# A nanobody against an acidic face of an HD/PDEase domain

This site on a Mycobacteriales HD/PDEase domain-containing protein is crowded with carboxylates, with a few nonpolar side chains and exposed backbone groups among them. A binder that covers it displaces water from charged and polar atoms, and must offer them something in return.

Target: MEYTARIDRAITTAAMAHDGQYRKVSGVPYVSHPIGVALITAQYTGNEDAVIAALFHDILEDVSPDIYSADRMRDEFGEHVTEIVANVSEIKSEGGRTRP

Starting nanobody: DVQLVESGGGLVQPGGSLRLSCAASGRTSSVLMMGWFRQAPGKEREFVVAITRSGRTYDAVSLEGRFTISRDNAKNTVYLQINSLRPEDTAVYYCASSGSLGERYAYIASAYRYWGQGTLVTVSS

Co-folded model of the target and the binder:
Amino acid sequence: MEYTARIDRAITTAAMAHDGQYRKVSGVPYVSHPIGVALITAQYTGNEDAVIAALFHDILEDVSPDIYSADRMRDEFGEHVTEIVANVSEIKSEGGRTRP
Amino acid sequence: DVQLVESGGGLVQPGGSLRLSCAASGRTSSVLMMGWFRQAPGKEREFVVAITRSGRTYDAVSLEGRFTISRDNAKNTVYLQINSLRPEDTAVYYCASSGSLGERYAYIASAYRYWGQGTLVTVSS
């Protein structure tokens, strides 16, 4: 999978959306988690939307809609990315546990 | 981009019940949370109840479980069942939608981007 301008914008978006958030145990900036998930996803697929959705997978739960909402995600990255992220978020919240 | 249309308001006696409806249309892919707020004359808009697309609900504790939200996925419609109505429930009831799934944003009116016109519920003897 190639590193595109769209992937670059997605990384920047995730970093800005999660700004000021940290992982509880390690204390590192929270965005390190979705970046790792995206890198793992990219090893198994060439689908850019899937990799971007991995970068964004915690945004709709953890980030204020004033900072970054589903409307903005749809407008900037499309309906497909937004639908994947929304579906993953709903599955996670049903379990009541944040995935590492 | 999203239109919300409420219906079902009206005049009821204390102890009665009402069912309000809210239908969403337009670019509904960003409609993740739908909620009900109410505003009595001279008061601030207050949270009543909300529901996510998967059916997870959030309630205002002060309303003692008298307000129940449900949804019909096929119709993009949410319903508010109001039971054991009291005069203090008299208000304009607003449907709203949010592009967030976060619990901490479910209760906050400013987190909801799209709003319906409101439907009046009057409870009087």

The structures here are modeled, so every effect on binding is a prediction. Numbering is sequential along each chain, not by an antibody scheme, and residues belong to the binder unless marked as the target's. Each mutant is built on, and compared with, the template, the best design up to that point.

## The CDR2 edge and CDR3 backbone

With Ser54Gly, the binder is predicted to bind more readily. Ser54 hydrogen-bonds to and rests against target Glu90, and glycine keeps a hydrogen bond through its backbone. Arg56 gains a salt bridge to that glutamate and contact with target Ser93, while Asp1 and Arg104 lose their salt bridges. Removing the side chain may let CDR2 settle closer. This mutant becomes the template.

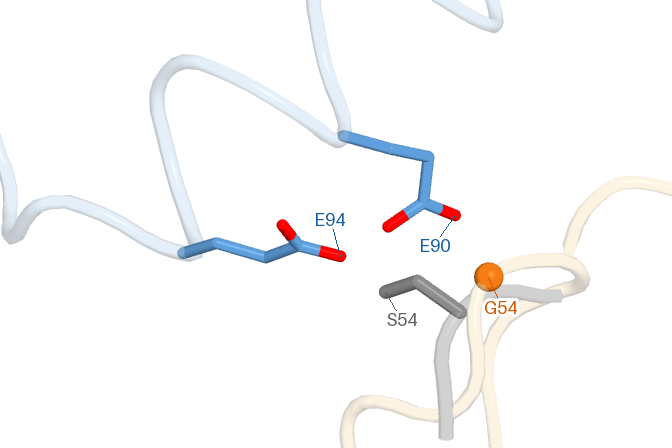
Ser54Gly near target Glu90 and Glu94, with the old side chain gray, the new orange and target residues blue. Each close-up shows one of several predicted models, with close polar atoms joined by dashes; only those that persist from model to model count as bonds in the text.

The Gly102Ser mutant is expected to engage the target about as strongly as the template. This CDR3 position keeps its backbone hydrogen bond with target Leu60, and serine adds packing and a hydrogen bond at target Glu61. Tyr105 loses its bond to the target Ser64 backbone, perhaps offsetting the gain. The template stays.

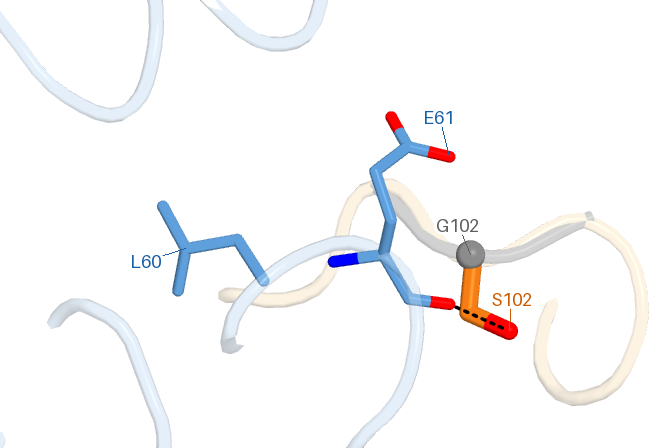
Gly102Ser beside target Leu60 and Glu61.

## The nonpolar patch and its flanks

With Leu32Glu/Leu101Val, the binder should fall far short of the template. Leu32 in CDR1 and Leu101 in CDR3 both cover target Leu60 and Ala86, and the mutant has no reliable modeled placement. Burying a carboxylate and shortening the neighboring side chain could each spoil this patch.

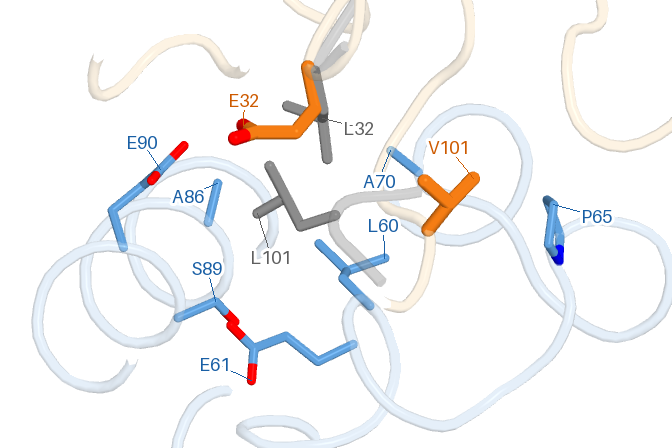
Leu32Glu/Leu101Val overlaid on the template's pose, around target Leu60, Ala70 and Ala86.

Tyr58Asp greatly weakens predicted binding. Neither residue at this CDR2 position touches the target consistently, but Arg56 loses its hold on target Glu90 and Ser93, even as Arg104 regains a salt bridge. The effect seems indirect: aspartate may divert Arg56 or remove support for the loop.

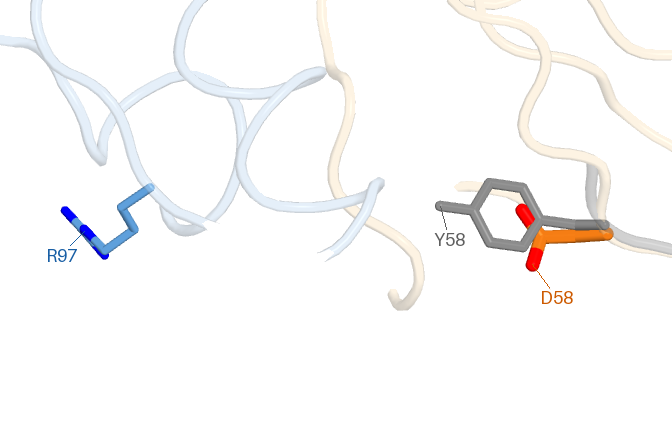
Tyr58Asp with target Arg97.

All told, Thr52Tyr/Arg113Asn is predicted to bind much more weakly. Thr52 hydrogen-bonds to target Glu90 and Arg113 pairs with target Asp71; the mutant finds no dependable pose. A bulky ring may not fit the first position, and asparagine cannot supply the charge at the second.

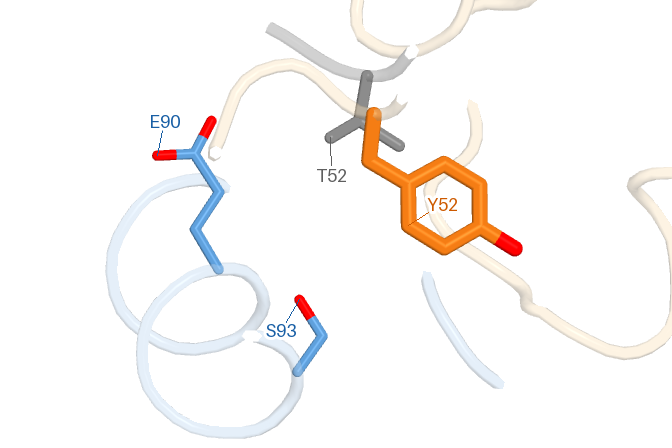
Thr52Tyr near target Glu90 and Ser93.

## CDR3 and the neighboring loop

Carrying Arg104Lys/Tyr107Arg, the binder is predicted to bind more readily. Position 104 only grazes target Asp62 before and after, and position 107 makes no lasting contact, so direct contacts do not explain the gain. Extra positive charge near an acidic surface may help. Both edits enter the template.

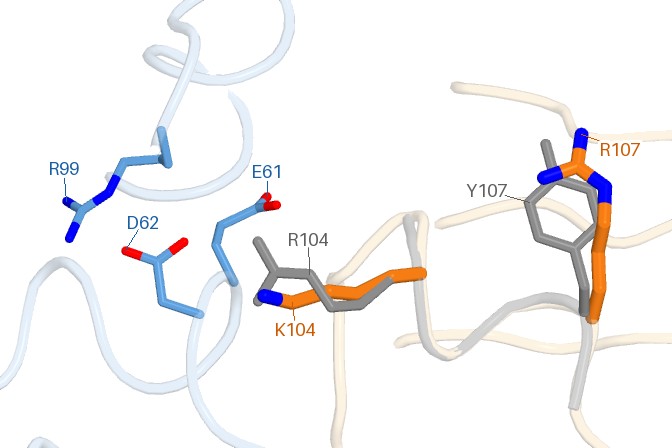
Arg104Lys/Tyr107Arg with target Glu61, Asp62 and Arg99.

The Ser110Asn/Ala111Gly mutant should engage the target about as well as the template. Old and new residues alike just brush target Asp66 and Pro65, which may explain the tolerance, although Ser30, Leu32 and Arg53 lose some contact. The pair is not kept.

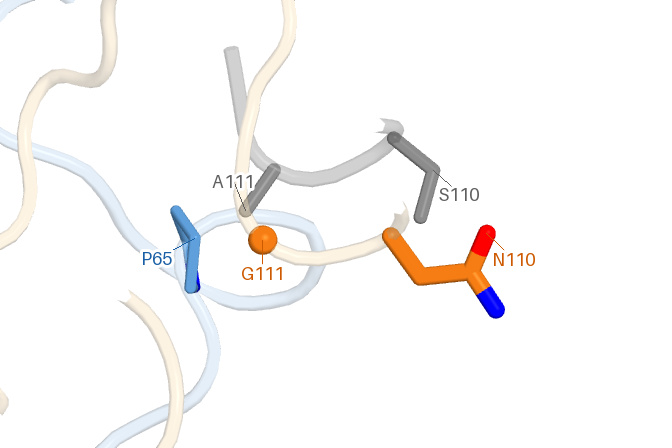
Ser110Asn/Ala111Gly near target Pro65.

With Gly99Arg/Ser100Lys, the binder is expected to trail the template badly. Gly99 bonds backbone to backbone with target Ala70, while Ser100 bonds to the target Leu60 backbone and lies against target Pro65. No convincing pose remains, which suggests that long side chains do not fit here, even with a complementary charge.

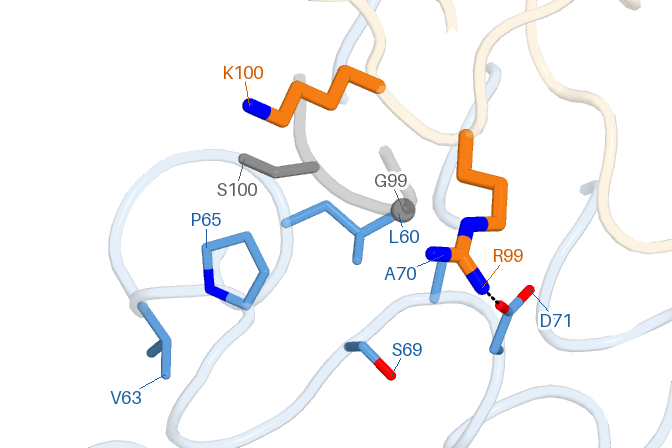
Gly99Arg/Ser100Lys among target Leu60, Pro65, Ala70 and Asp71.

Arg56Asp/Ser100Ala sharply weakens computed binding. In the template, Arg56 forms salt bridges with target Glu61 and Glu90, which aspartate would repel. Alanine also lacks the hydroxyl that Ser100 offers target Leu60. The mutant cannot be placed with confidence, and either edit could be responsible.

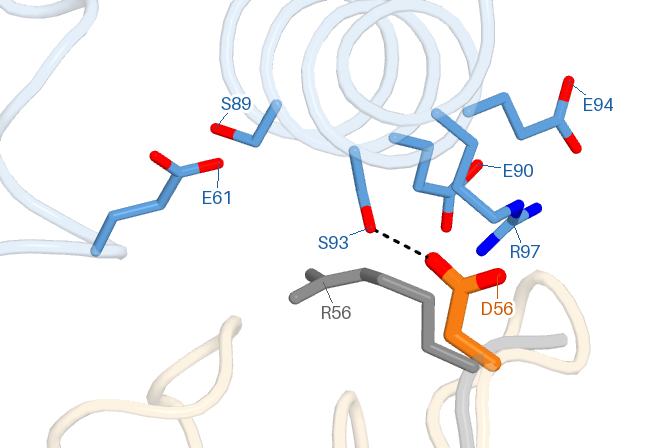
Arg56Asp near target Glu61, Glu90 and Ser93.

## CDR1 and its partners in CDR3

Overall, Arg27Gln/Ser30Lys is predicted to bind far more weakly. Arg27 pairs with target Asp75 and lies against target Arg74 despite their like charges; glutamine holds neither. Ser30 hydrogen-bonds to target Asp71 and Arg74, which lysine hardly reaches. A small hydroxyl plausibly serves this mixed-charge spot better than a long cation.

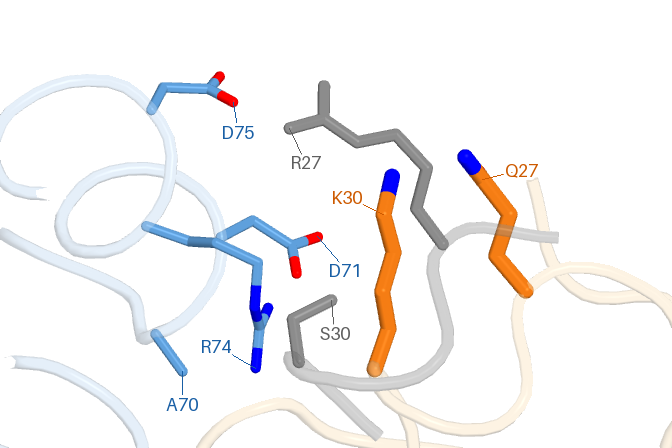
Arg27Gln/Ser30Lys with target Ala70, Asp71, Arg74 and Asp75.

Given Ser29Tyr/Tyr105Val, the binder is expected to bind far less readily. Ser29 touches target Glu79, and Tyr105 spreads over target Val63, Ser64 and Pro65, hydrogen-bonding to the backbone there. The mutant has no trustworthy pose. Valine probably cannot span that loop, though the added bulk at 29 may also matter.

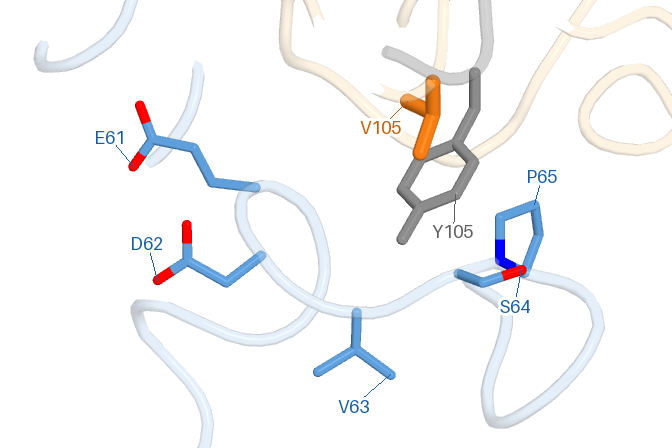
Tyr105Val beside target Val63, Ser64 and Pro65.

The Ser29Asp/Arg113Ser mutant is predicted to engage the target less strongly than the template. Asp29 gains a salt bridge to target Arg74 but sits near the like charge of target Glu79. Ser113 gives up arginine's salt bridge to target Asp71. The new ion pair apparently does not cover these costs.

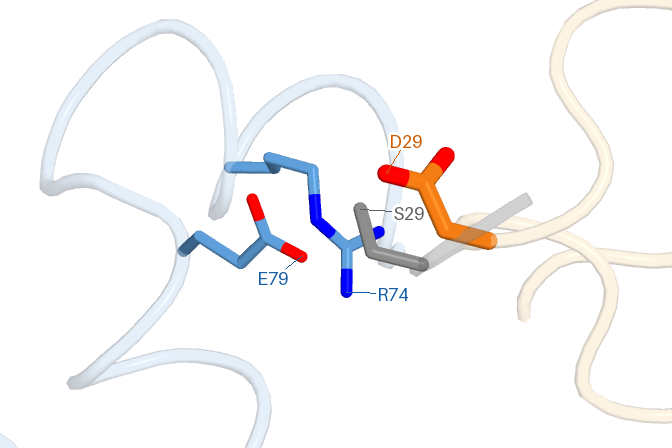
Ser29Asp with target Arg74 and Glu79.

## Around target Ala86 and Ala70

With Thr52Lys/Arg53Lys, the binder should perform far below the template. Thr52 hydrogen-bonds to target Glu90, and Arg53 reaches target Glu83 and Asn87; the mutant yields no credible pose. Like tyrosine, lysine may be too large at 52, and at 53 it lacks arginine's broad hydrogen-bonding head.

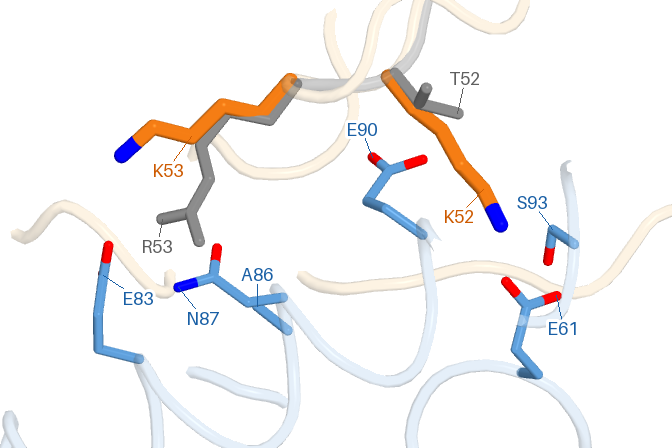
Thr52Lys/Arg53Lys overlaid on the template's pose, near target Glu83, Asn87 and Glu90.

Leu101Asp greatly weakens modeled binding. The backbone bond to target Leu60 survives, but packing on target Leu60, Ala86 and Glu90 disappears. Thr52 and Gly54 also lose their bonds to that glutamate, and new salt bridges from Asp1 and Arg27 do not compensate. This lone edit suggests that the leucine side chain anchors the interface.

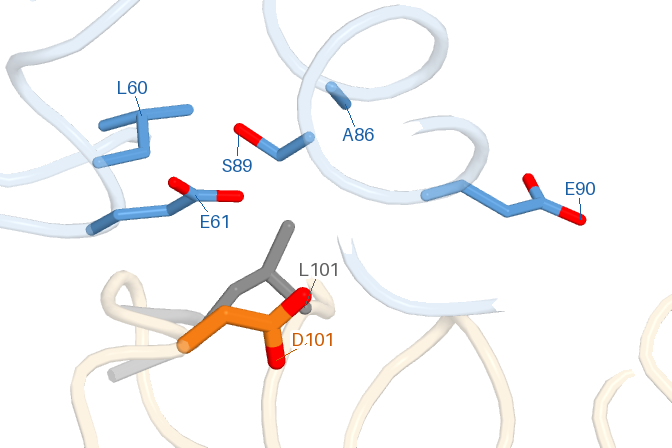
Leu101Asp among target Leu60, Ala86 and Glu90.

On balance, Ser29Val/Gly99Asp is predicted to bind much more weakly. The edits replace the serine touching target Glu79 and the glycine bonded to target Ala70, and leave no reliable pose. Both charges at 99 now accompany large losses, pointing to lack of room, although neither is tested alone.

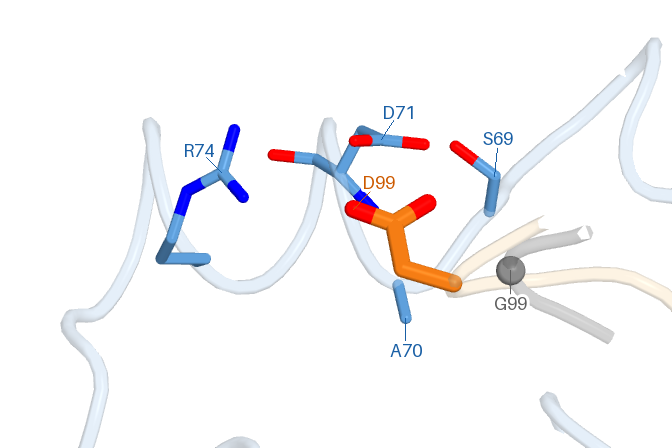
Gly99Asp overlaid on the template's pose, near target Ala70 and Asp71.

With Ser29Gln/Arg53His, the binder is expected to bind less readily. Gln29 trades contact with target Glu79 for a backbone hydrogen bond to target Arg74. His53 rests on target Ala86 and Glu90 but loses arginine's links to target Glu83 and Asn87. A shorter, mostly neutral ring seems a poor substitute there.

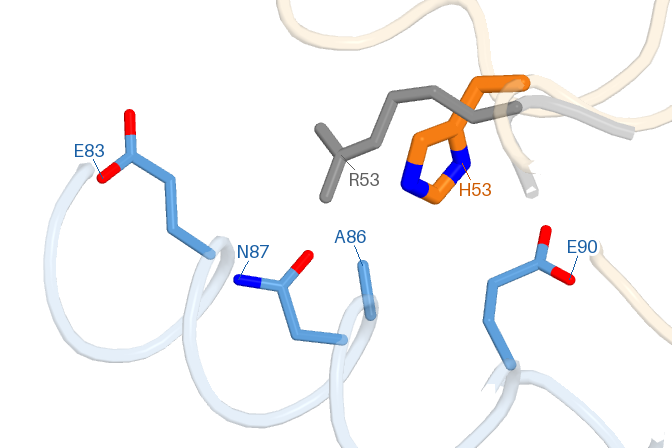
Arg53His with target Glu83, Ala86, Asn87 and Glu90.

## CDR3 along target Leu60 to Pro65

The Ser98Tyr/Tyr105His mutant is predicted to engage the target far less strongly than the template. Ser98 only skims target Pro65, whereas Tyr105 covers that loop, and the mutant's placement is uncertain. Histidine, like valine, may cover too little, or the new tyrosine may crowd CDR3.

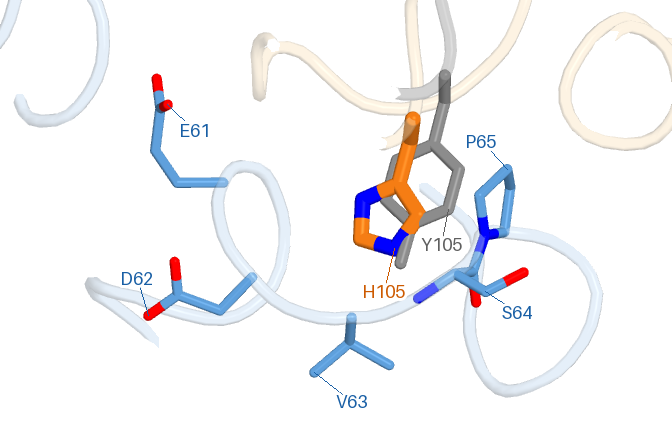
Tyr105His beside target Val63, Ser64 and Pro65.

With Gly102Ser/Ala111Gly, the binder is expected to outbind the template. Ser102 again adds packing and a hydrogen bond at target Glu61, while position 111 still just brushes target Pro65. Arg56 loses its salt bridges, and Tyr105 its contact with target Val63. Each edit appeared earlier in a mutant with little effect, so the gain may depend on their pairing or on the changed template; the contacts do not settle it. Both are carried forward.

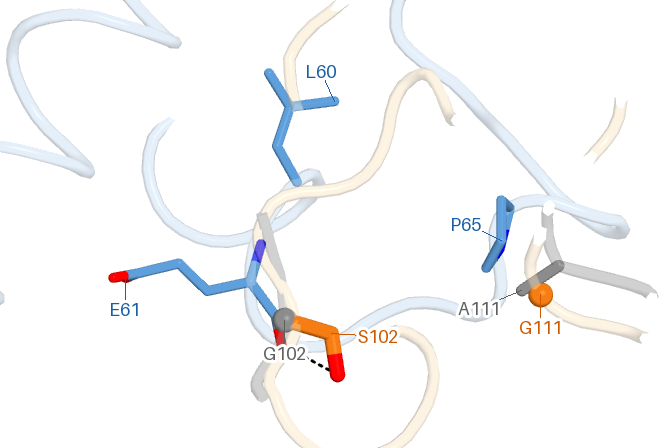
Gly102Ser/Ala111Gly with target Leu60, Glu61 and Pro65.

Leu101His/Tyr114His greatly weakens predicted binding. His101 keeps leucine's contacts, adds target Glu61 and Ser89, and hydrogen-bonds to target Glu90, while His114 loses a faint contact with target Asp71. Burying a polar ring may cost more than the added contacts return, though the edit at 114 could contribute.

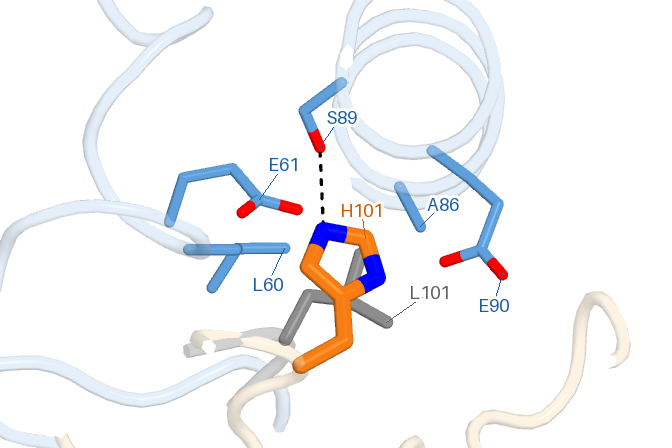
Leu101His among target Leu60, Glu61, Ala86, Ser89 and Glu90.

## What this target wants

The best design carries Ser54Gly/Gly102Ser/Arg104Lys/Tyr107Arg/Ala111Gly. It has a confidently modeled interface and is predicted to bind far better than the starting nanobody.

Final nanobody: DVQLVESGGGLVQPGGSLRLSCAASGRTSSVLMMGWFRQAPGKEREFVVAITRGGRTYDAVSLEGRFTISRDNAKNTVYLQINSLRPEDTAVYYCASSGSLSEKYARIASGYRYWGQGTLVTVSS

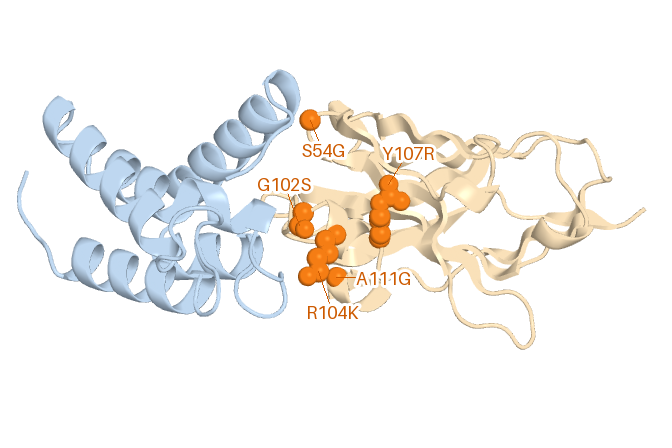
The final complex, with the target pale blue, the binder pale orange and side chains that differ from the start as orange spheres.

The predictions favor a nonpolar center, with Leu101 and Leu32 over target Leu60 and Ala86, and Tyr105 against target Ser64 and Pro65. They favor small residues where the chains meet closely: Ser30, Thr52, Gly54, Gly99, Ser100 and Ser102, hydrogen-bonding through hydroxyls or backbone. Around these, Arg27, Arg53 and Arg113 pair with target Asp75, Glu83 and Asp71, respectively.

The models argue against polar or charged residues at 101, acids at 56 and 58, bulk in the close-fitting positions, and smaller replacements for Tyr105. Positive charge appears useful where there is room for it. Most of this evidence comes from paired edits, so the firmest preferences are those tested alone: Gly54 over serine, and Tyr58 and Leu101 over aspartate.